Nanobody substitutions against an AlpA family phage regulatory protein

The target was an AlpA family phage regulatory protein from Gammaproteobacteria.

Target sequence: MKQANRYAPPRADERGALLCAYRESERFVKENERERITSISRTTWWRLEKAGQVPKRKRVGGSTVWLLSDILAWMQK

Starting nanobody, numbered sequentially along the chain: QVQLVETGGGSVQAGDSLTLSCAASERSFHKYIVGWYRQVPGKEREPVAALPNPEAFRNYADSVEGRFTISRDNAKNTMYLRMSSLKPEDTAVYYCAARYPLSKSGGDYYWGQGTQVTVSS

Co-folded model of the target and the binder:
Amino acid sequence: MKQANRYAPPRADERGALLCAYRESERFVKENERERITSISRTTWWRLEKAGQVPKRKRVGGSTVWLLSDILAWMQK
Amino acid sequence: QVQLVETGGGSVQAGDSLTLSCAASERSFHKYIVGWYRQVPGKEREPVAALPNPEAFRNYADSVEGRFTISRDNAKNTMYLRMSSLKPEDTAVYYCAARYPLSKSGGDYYWGQGTQVTVSS
């Protein structure tokens, strides 16, 4: 696996343009919705995260979440 | 609605290569999760390859791993399946499919009409 596949977060203006293109506002996405959006199992997603190839999770109030704009940016690559 | 058209199917010999194309009518095609499926008569449609990025995670069926490569060209609204080292077992109707990831219904697929691939021994 080559290091060129690592995920790099977009700039704030890029996030805004991406959210606008999908007609969305920024929000947190929980694990079940993340899996529905990406079609990637939790086990596979965890492996990709350890390899730096997907957006890093955040912990908010005991929940694992991702920013929607990060998920969408990752899917565009 | 997205209209998908597969091209590139045909009859080939075992060991040959073939590239399928899937052209989309929708300029926002880059917003969709895309993949290839195949169906042998009398059997259920099965997944062959799908494209969530990054490249290191391209979902391929075990039976085609190492022989098939999925790719997309978002500027041309086109997805490809490059098939090498074809086997008679790869004989099927191949369908491209697209799903909008933010659908509330969990993402119904839009399907092409399919293209026949026949591999003779």
């Amino acid at each position: 696996m080559k290091q060129a596949n690592r995920y790099a977060p977009p700039r704030a203006d890029e996030r805004g343009a991406l959210l606008c293109a999908y007609r969305e506002s920024e929000r947190f996405v929980k694990e079940n919705e993340r899996e529905r959006i990406t079609s990637i199992s939790r086990t596979t997603w965890w492996r990709l995260e350890k390899a730096g190839q997907v957006p890093k999770r955040k912990r908010v109030g005991g929940s694992t979440v991702w920013l929607l704009s990060d998920i969408l940016a990752w899917m565009q690559k | 609605q997205v209209q998908l058209v597969e091209t590139g199917g045909g009859s080939v010999q075992a060991g040959d290569s073939l590239t399928l194309s899937c052209a989309a009518s929708e300029r926002s095609f880059h917003k969709y999760i895309v993949g290839w499926y195949r169906q042998v008569p009398g059997k259920e449609r099965e997944p062959v390859a799908a494209l969530p990025n990054p490249e290191a995670f391209r979902n391929y069926a075990d039976s085609v791993e190492g022989r098939f490569t999925i790719s997309r060209d978002n500027a041309k609204n086109t997805m490809y399946l490059r098939m090498s080292s074809l086997k008679p077992e790869d004989t099927a109707v191949y369908y491209c499919a697209a799903r909008y990831p933010l659908s509330k219904s969990g993402g119904d697929y839009y399907w092409g009409q399919g293209t026949q691939v026949t591999v003779s021994s």

All structures and binding effects were predicted by computation, not measured.

Candidate 1. With aspartate in place of the nanobody's Phe57, the predicted grip on the target was about as tight as before. This CDR2 phenylalanine had rested against target Ile40, Thr44 and Leu48, whereas aspartate found no lasting partner. Binder Pro52 gained contact with target Met75, perhaps offsetting the loss, while binder Arg58 came near the like-charged target Arg47. The starting design remained the template, the best design so far.

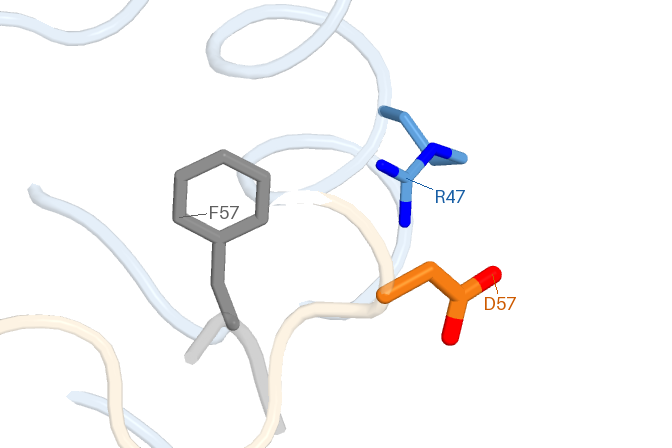
Aspartate in place of Phe57 near target Arg47, with the old binder overlaid on the new pose (old side chain gray, new orange, target residues blue). Throughout, dashed lines are the polar contacts of just the one model drawn; the text goes by what most predictions agree on, which may be fewer bonds.

Candidate 2. Phenylalanine in place of Tyr100 and tryptophan in place of Gly106, both in CDR3, severely compromised predicted affinity. The tyrosine had leaned on target Tyr22, and the glycine had grazed target Arg36. No reliable binding arrangement emerged, and the effects of the missing hydroxyl and the added bulk could not be separated. Both substitutions were dropped.

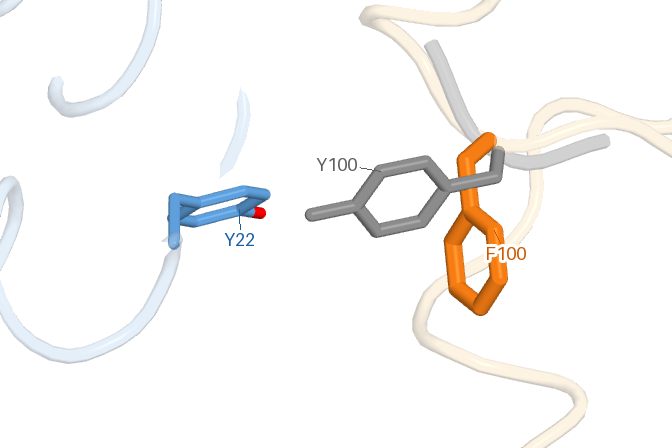
Phenylalanine in place of Tyr100, with target Tyr22.

Candidate 3. With leucine in place of Lys31 in CDR1, the modelled complex was more stable. Leucine gave up lysine's hydrogen bond to the target Ala21 backbone but kept the packing against target Ala21 and Tyr22 and its own backbone bond to Tyr22. Binder His30 gained a backbone hydrogen bond to target Gln76, and binder Pro52 met target Met75. A nonpolar side chain probably suited the alanine methyl and tyrosine ring better than a charged one. This became the template.

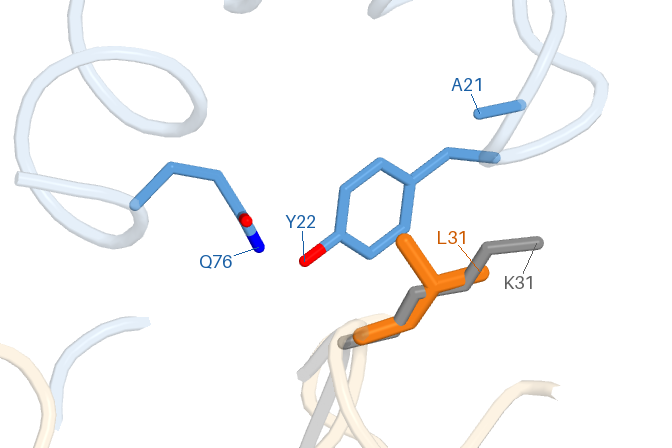
Leucine in place of Lys31, with target Ala21, Tyr22 and Gln76.

Candidate 4. With glutamine in place of Arg99 and glutamate in place of Gly106 in CDR3, the computed grip was looser. Arginine had hydrogen-bonded to target Ser39 and the backbone of target Arg36 and Ile37, and neither new residue held a steady contact. The loss of arginine's reach and hydrogen-bond donors was a likely cause, though it was not tested alone. The template stood.

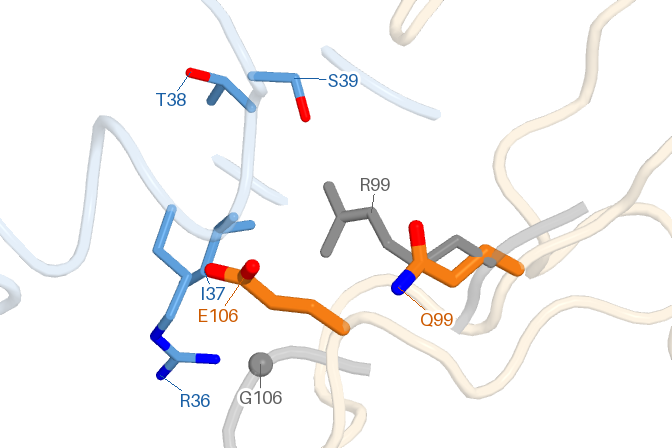
Glutamine in place of Arg99 and glutamate in place of Gly106, with target Arg36 through Ser39.

Candidate 5. Alanine in place of Arg58 in CDR2 left predicted affinity about the same. Neither side chain engaged the target consistently, which suggested that this charge contributed little. The alanine was not carried forward.

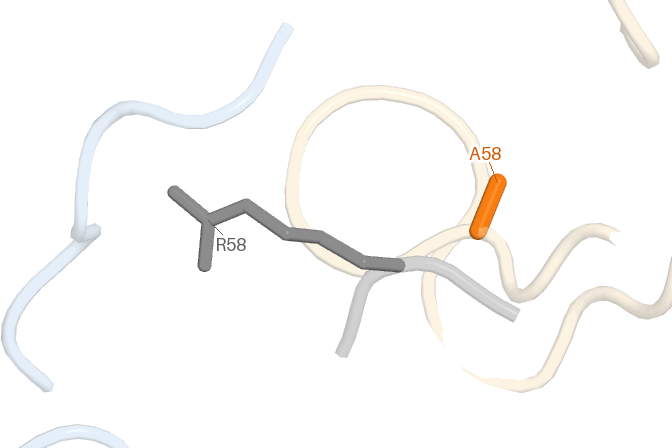
Alanine in place of Arg58, with the old binder overlaid on the new pose and no target residue near enough to draw.

Candidate 6. With isoleucine in place of Pro52 and alanine in place of Pro54 in CDR2, the complex was predicted to be more stable. The binder shifted, and position 52 exchanged target Met75 for Ile40 while keeping Trp74. Alanine formed a backbone-to-backbone hydrogen bond with target Lys77, where proline had made no lasting contact. Binder Glu55 also reached target Lys77, and binder Phe57 met target Thr44. Replacing prolines frees backbone amides and relaxes a loop, which may have allowed this fit. The pair entered the template.

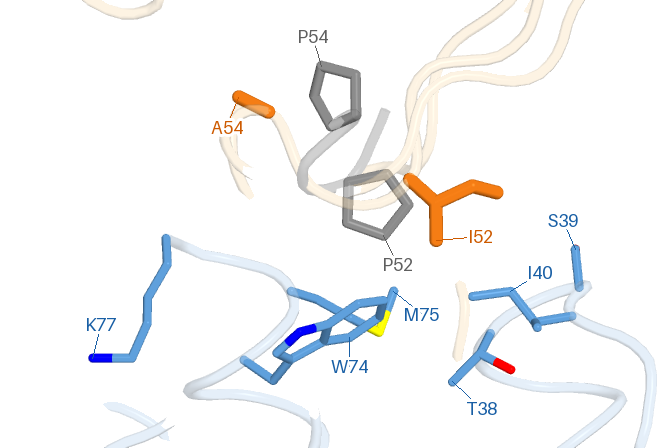
Isoleucine in place of Pro52 and alanine in place of Pro54, with target Ile40, Trp74, Met75 and Lys77.

Candidate 7. With threonine in place of Ile33, alanine in place of Ile52, isoleucine in place of Arg99 and leucine in place of Tyr100, the nanobody's predicted grip was far looser. The original isoleucines had covered target Met75, Ile40 and Trp74, the arginine had bonded to target Arg36, Ile37 and Ser39, and the tyrosine to the target Tyr22 backbone. With all three CDRs altered, the binder could not be placed reliably, and no single substitution could be blamed. None was kept.

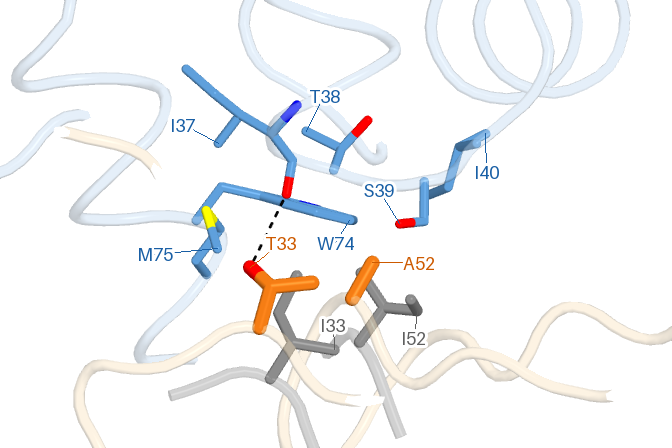
Alanine in place of Ile52 and threonine in place of Ile33, with target Ile40, Trp74 and Met75.

Candidate 8. Tyrosine in place of His30 and threonine in place of Ile33 in CDR1, with glutamine in place of Ile52 and histidine in place of Glu55 in CDR2, boosted predicted affinity. Position 30 kept its backbone bond to target Gln76, threonine only brushed target Met75, and glutamine held target Ile40 but not Trp74. Binder Phe57 left target Ile40 and Thr44. However, binder His55 and Asn53 gained hydrogen bonds to the target Lys77 backbone, and binder Ala54 gained one to the target Met75 backbone. This closer pairing plausibly outweighed the lost packing, though no substitution was isolated. All four entered the template.

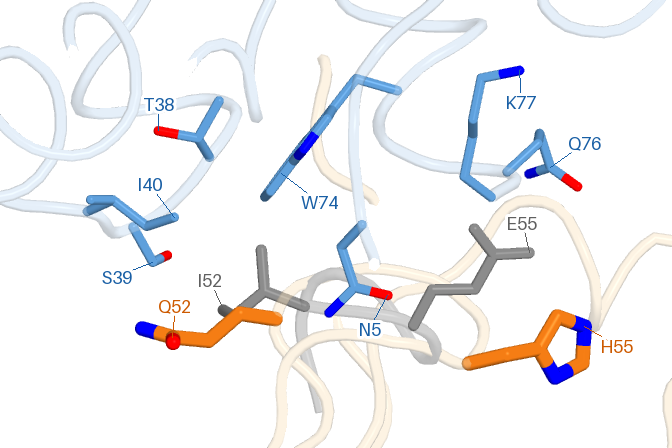
Glutamine in place of Ile52 and histidine in place of Glu55, with target Ile40, Trp74, Gln76 and Lys77.

Candidate 9. With lysine in place of Leu31 in CDR1 and leucine in place of Ala54 in CDR2, the modelled complex was less stable. Lysine recovered its bond to the target Ala21 backbone but lost the packing there and the backbone bond to target Tyr22, which binder Pro101 also ceased to touch. Position 54 kept its contacts. Together with candidate 3, this pointed to lysine as the likelier cause. The template was unchanged.

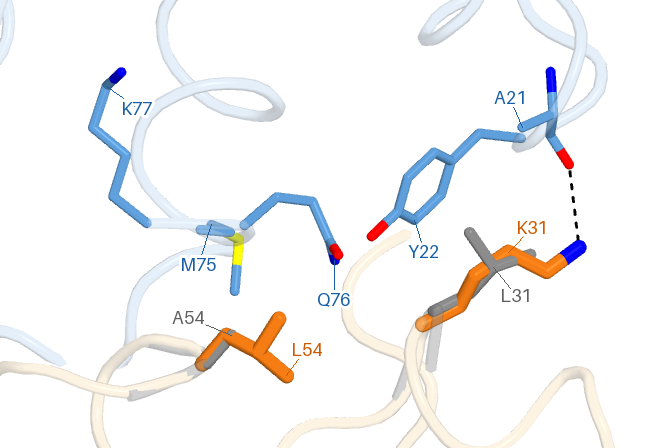
Leucine in place of Ala54 and lysine in place of Leu31, with target Ala21, Tyr22 and Met75 through Lys77.

Candidate 10. With tryptophan in place of Asn53 in CDR2, the computed grip loosened. Asparagine had hydrogen-bonded to the backbone of target Trp74 and Lys77, whereas tryptophan only skimmed target Trp74 and Met75. Binder Gln52, Ala54 and Phe57 also lost packing contacts, suggesting that the large ring displaced the loop. It was not adopted.

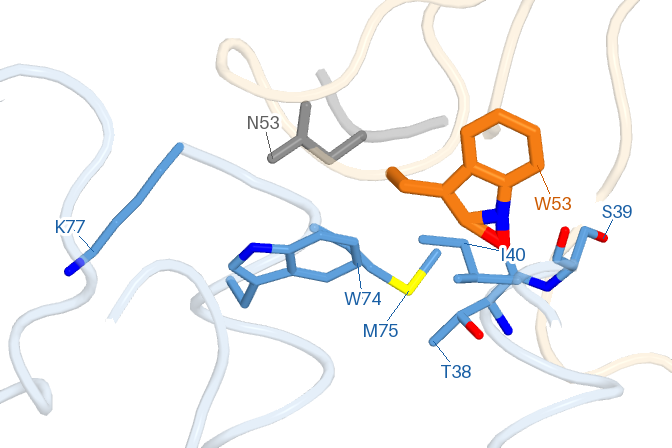
Tryptophan in place of Asn53, with target Trp74, Met75 and Lys77.

Candidate 11. Alanine in place of Leu31 in CDR1 and tryptophan in place of Phe57 in CDR2 sharply reduced predicted affinity. Alanine still touched target Tyr22 but lost the backbone bond to it and the contact with target Ala21. Tryptophan retained target Leu48 and Trp74 but not Asn5 or Gln53. Binder Tyr30 picked up target Ala21, yet binder Asn53 lost its bond to target Lys77, and binder Gln52 and Pro101 lost packing. The disturbance appeared to spread across the loops, and both substitutions were discarded.

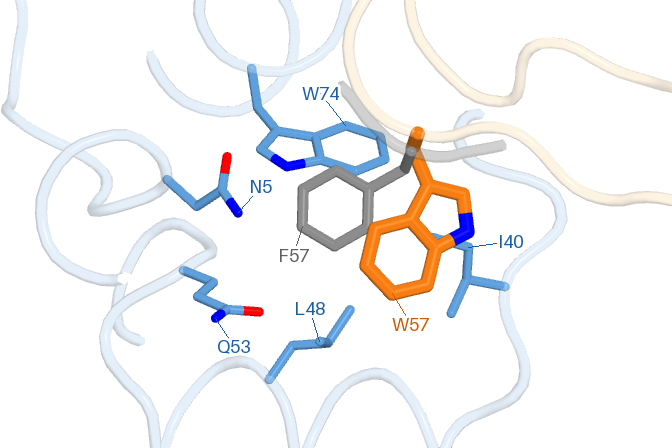
Tryptophan in place of Phe57, with target Asn5, Leu48, Gln53 and Trp74.

Candidate 12. With valine in place of Ala56 in CDR2 and arginine in place of Pro101 in CDR3, the complex was predicted to be less stable. Valine settled against target Asn5 as binder Phe57 left it. Proline had nestled among target Tyr22, Ile37 and Met75; arginine kept only the Met75 packing, while hydrogen-bonding to target Tyr22 and Gln76. Binder Arg99 lost its bonds to target Ile37 and Ser39. A long, charged residue probably fitted this nonpolar patch poorly. Neither substitution was retained.

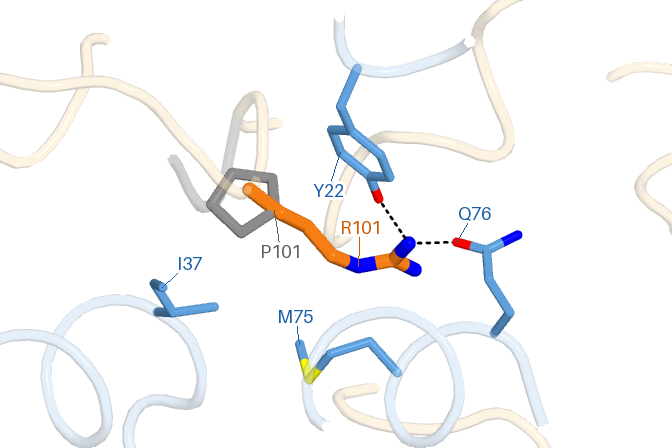
Arginine in place of Pro101, with target Tyr22, Ile37, Met75 and Gln76.

Candidate 13. With serine in place of Asn53 in CDR2, the predicted grip was essentially no tighter or looser. Serine lost the bond to the target Trp74 backbone but preserved the one to Lys77 and the packing against Trp74 and Met75. Binder Ala56 added a backbone bond with target Lys77, and binder Phe57 moved from target Asn5 and Gln53 to Ile40 and Thr44. A small polar residue seemed sufficient. The template kept asparagine.

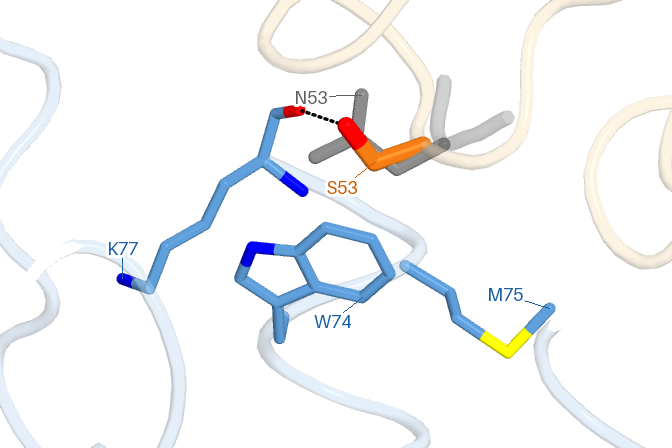
Serine in place of Asn53, with target Trp74, Met75 and Lys77.

Candidate 14. Arginine in place of Asn53, isoleucine in place of Phe57, tyrosine in place of Pro101 and asparagine in place of Lys104 greatly compromised the nanobody's predicted affinity. The first three positions had contacted target Trp74 or Met75, while the lysine had no regular partner. No dependable pose was obtained, so new contacts could not explain the result. The template stood.

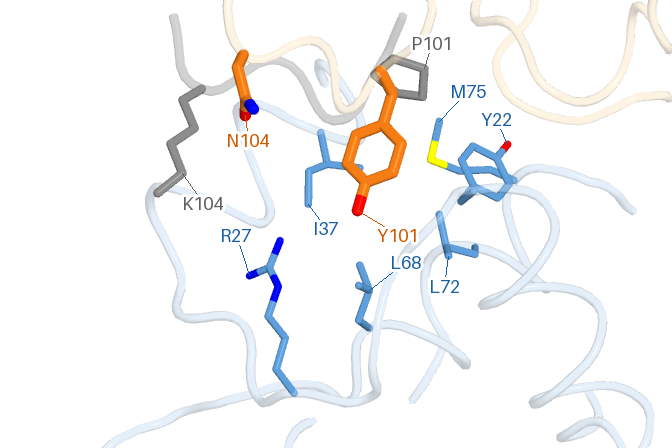
Tyrosine in place of Pro101 and asparagine in place of Lys104, with target Tyr22, Ile37, Leu72 and Met75.

Candidate 15. With only arginine in place of Asn53 in CDR2, the modelled complex was less stable. Arginine kept the bond to the target Trp74 backbone and lay against target Lys77, but both it and binder Ala54 lost their hydrogen bonds to the Lys77 backbone. As with tryptophan, extra size apparently disturbed the loop's fit. Asparagine stayed.

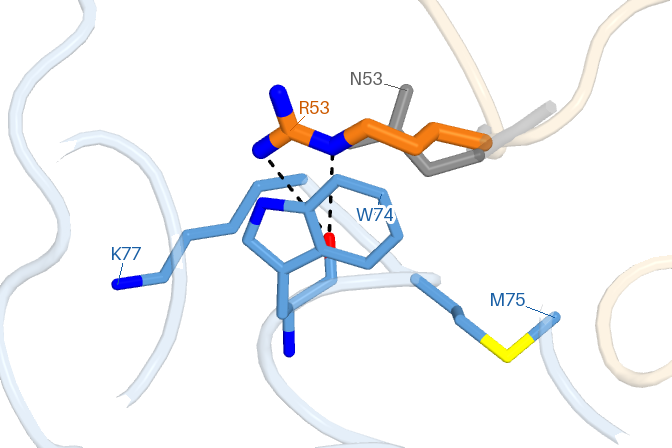
Arginine in place of Asn53, with target Trp74, Met75 and Lys77.

Candidate 16. With phenylalanine in place of His55, valine in place of Ala56, proline in place of Tyr100 and arginine in place of Lys104, the nanobody's computed grip was far looser. Histidine and tyrosine had supplied packing and hydrogen bonds to target Lys77 and Tyr22, respectively; the other two positions had made little contact. Proline may have distorted CDR3, but without a trustworthy pose this remained conjecture. None was carried forward.

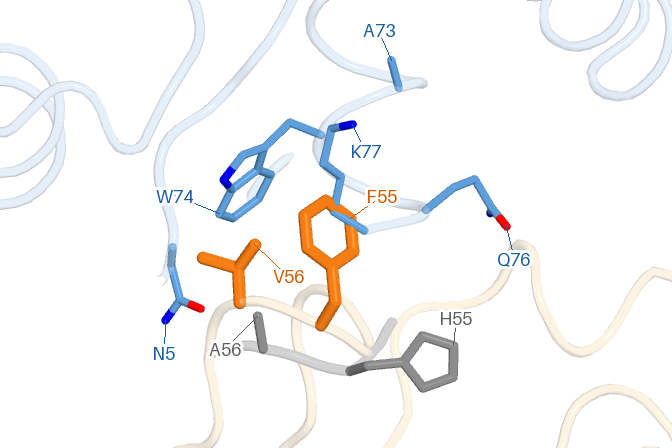
Phenylalanine in place of His55 and valine in place of Ala56, overlaid on the template's pose, with target Asn5, Trp74 and Lys77.

Candidate 8 was the best design overall, with a confidently modelled interface and far better predicted binding than the start. It carried Tyr30, Leu31, Thr33, Gln52, Ala54 and His55.

Final sequence: QVQLVETGGGSVQAGDSLTLSCAASERSFYLYTVGWYRQVPGKEREPVAALQNAHAFRNYADSVEGRFTISRDNAKNTMYLRMSSLKPEDTAVYYCAARYPLSKSGGDYYWGQGTQVTVSS

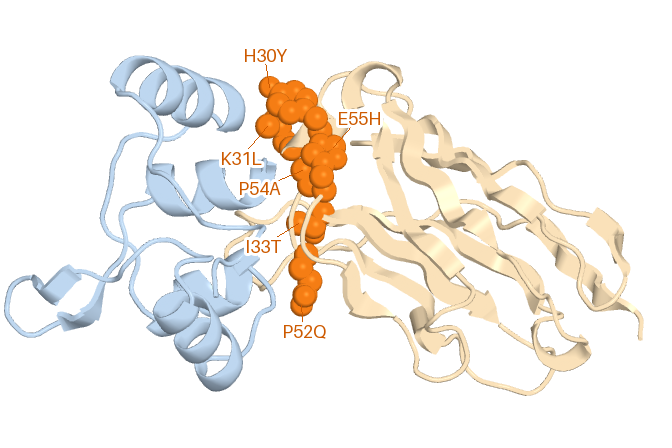
The final complex, with the target pale blue, the binder pale orange and side chains differing from the start as orange spheres.

The predictions favored a CDR2 that paired with the backbone of the target's C-terminal Trp74 through Lys77. That meant a small polar residue, asparagine or serine, at binder position 53, backbone hydrogen bonds from 54 and 55, and joint replacement of the prolines at 52 and 54. In CDR1, they favored nonpolar leucine at 31 against target Ala21 and Tyr22.

In CDR3, the favored design retained Arg99 for hydrogen bonds to target Arg36, Ile37 and Ser39, and Tyr100, Pro101 and Leu102 to cover the largely nonpolar surface of target Tyr22, Ile37, Leu72 and Met75. This evidence was less direct, since binder positions 99 to 101 changed only in combinations and 102 never changed. Binder Phe57 and Arg58 appeared replaceable in early templates.

The predictions disfavored bulky residues at binder position 53, lysine at 31, alanine at 31 combined with tryptophan at 57, and every tested combination that altered Arg99, Tyr100 or Pro101.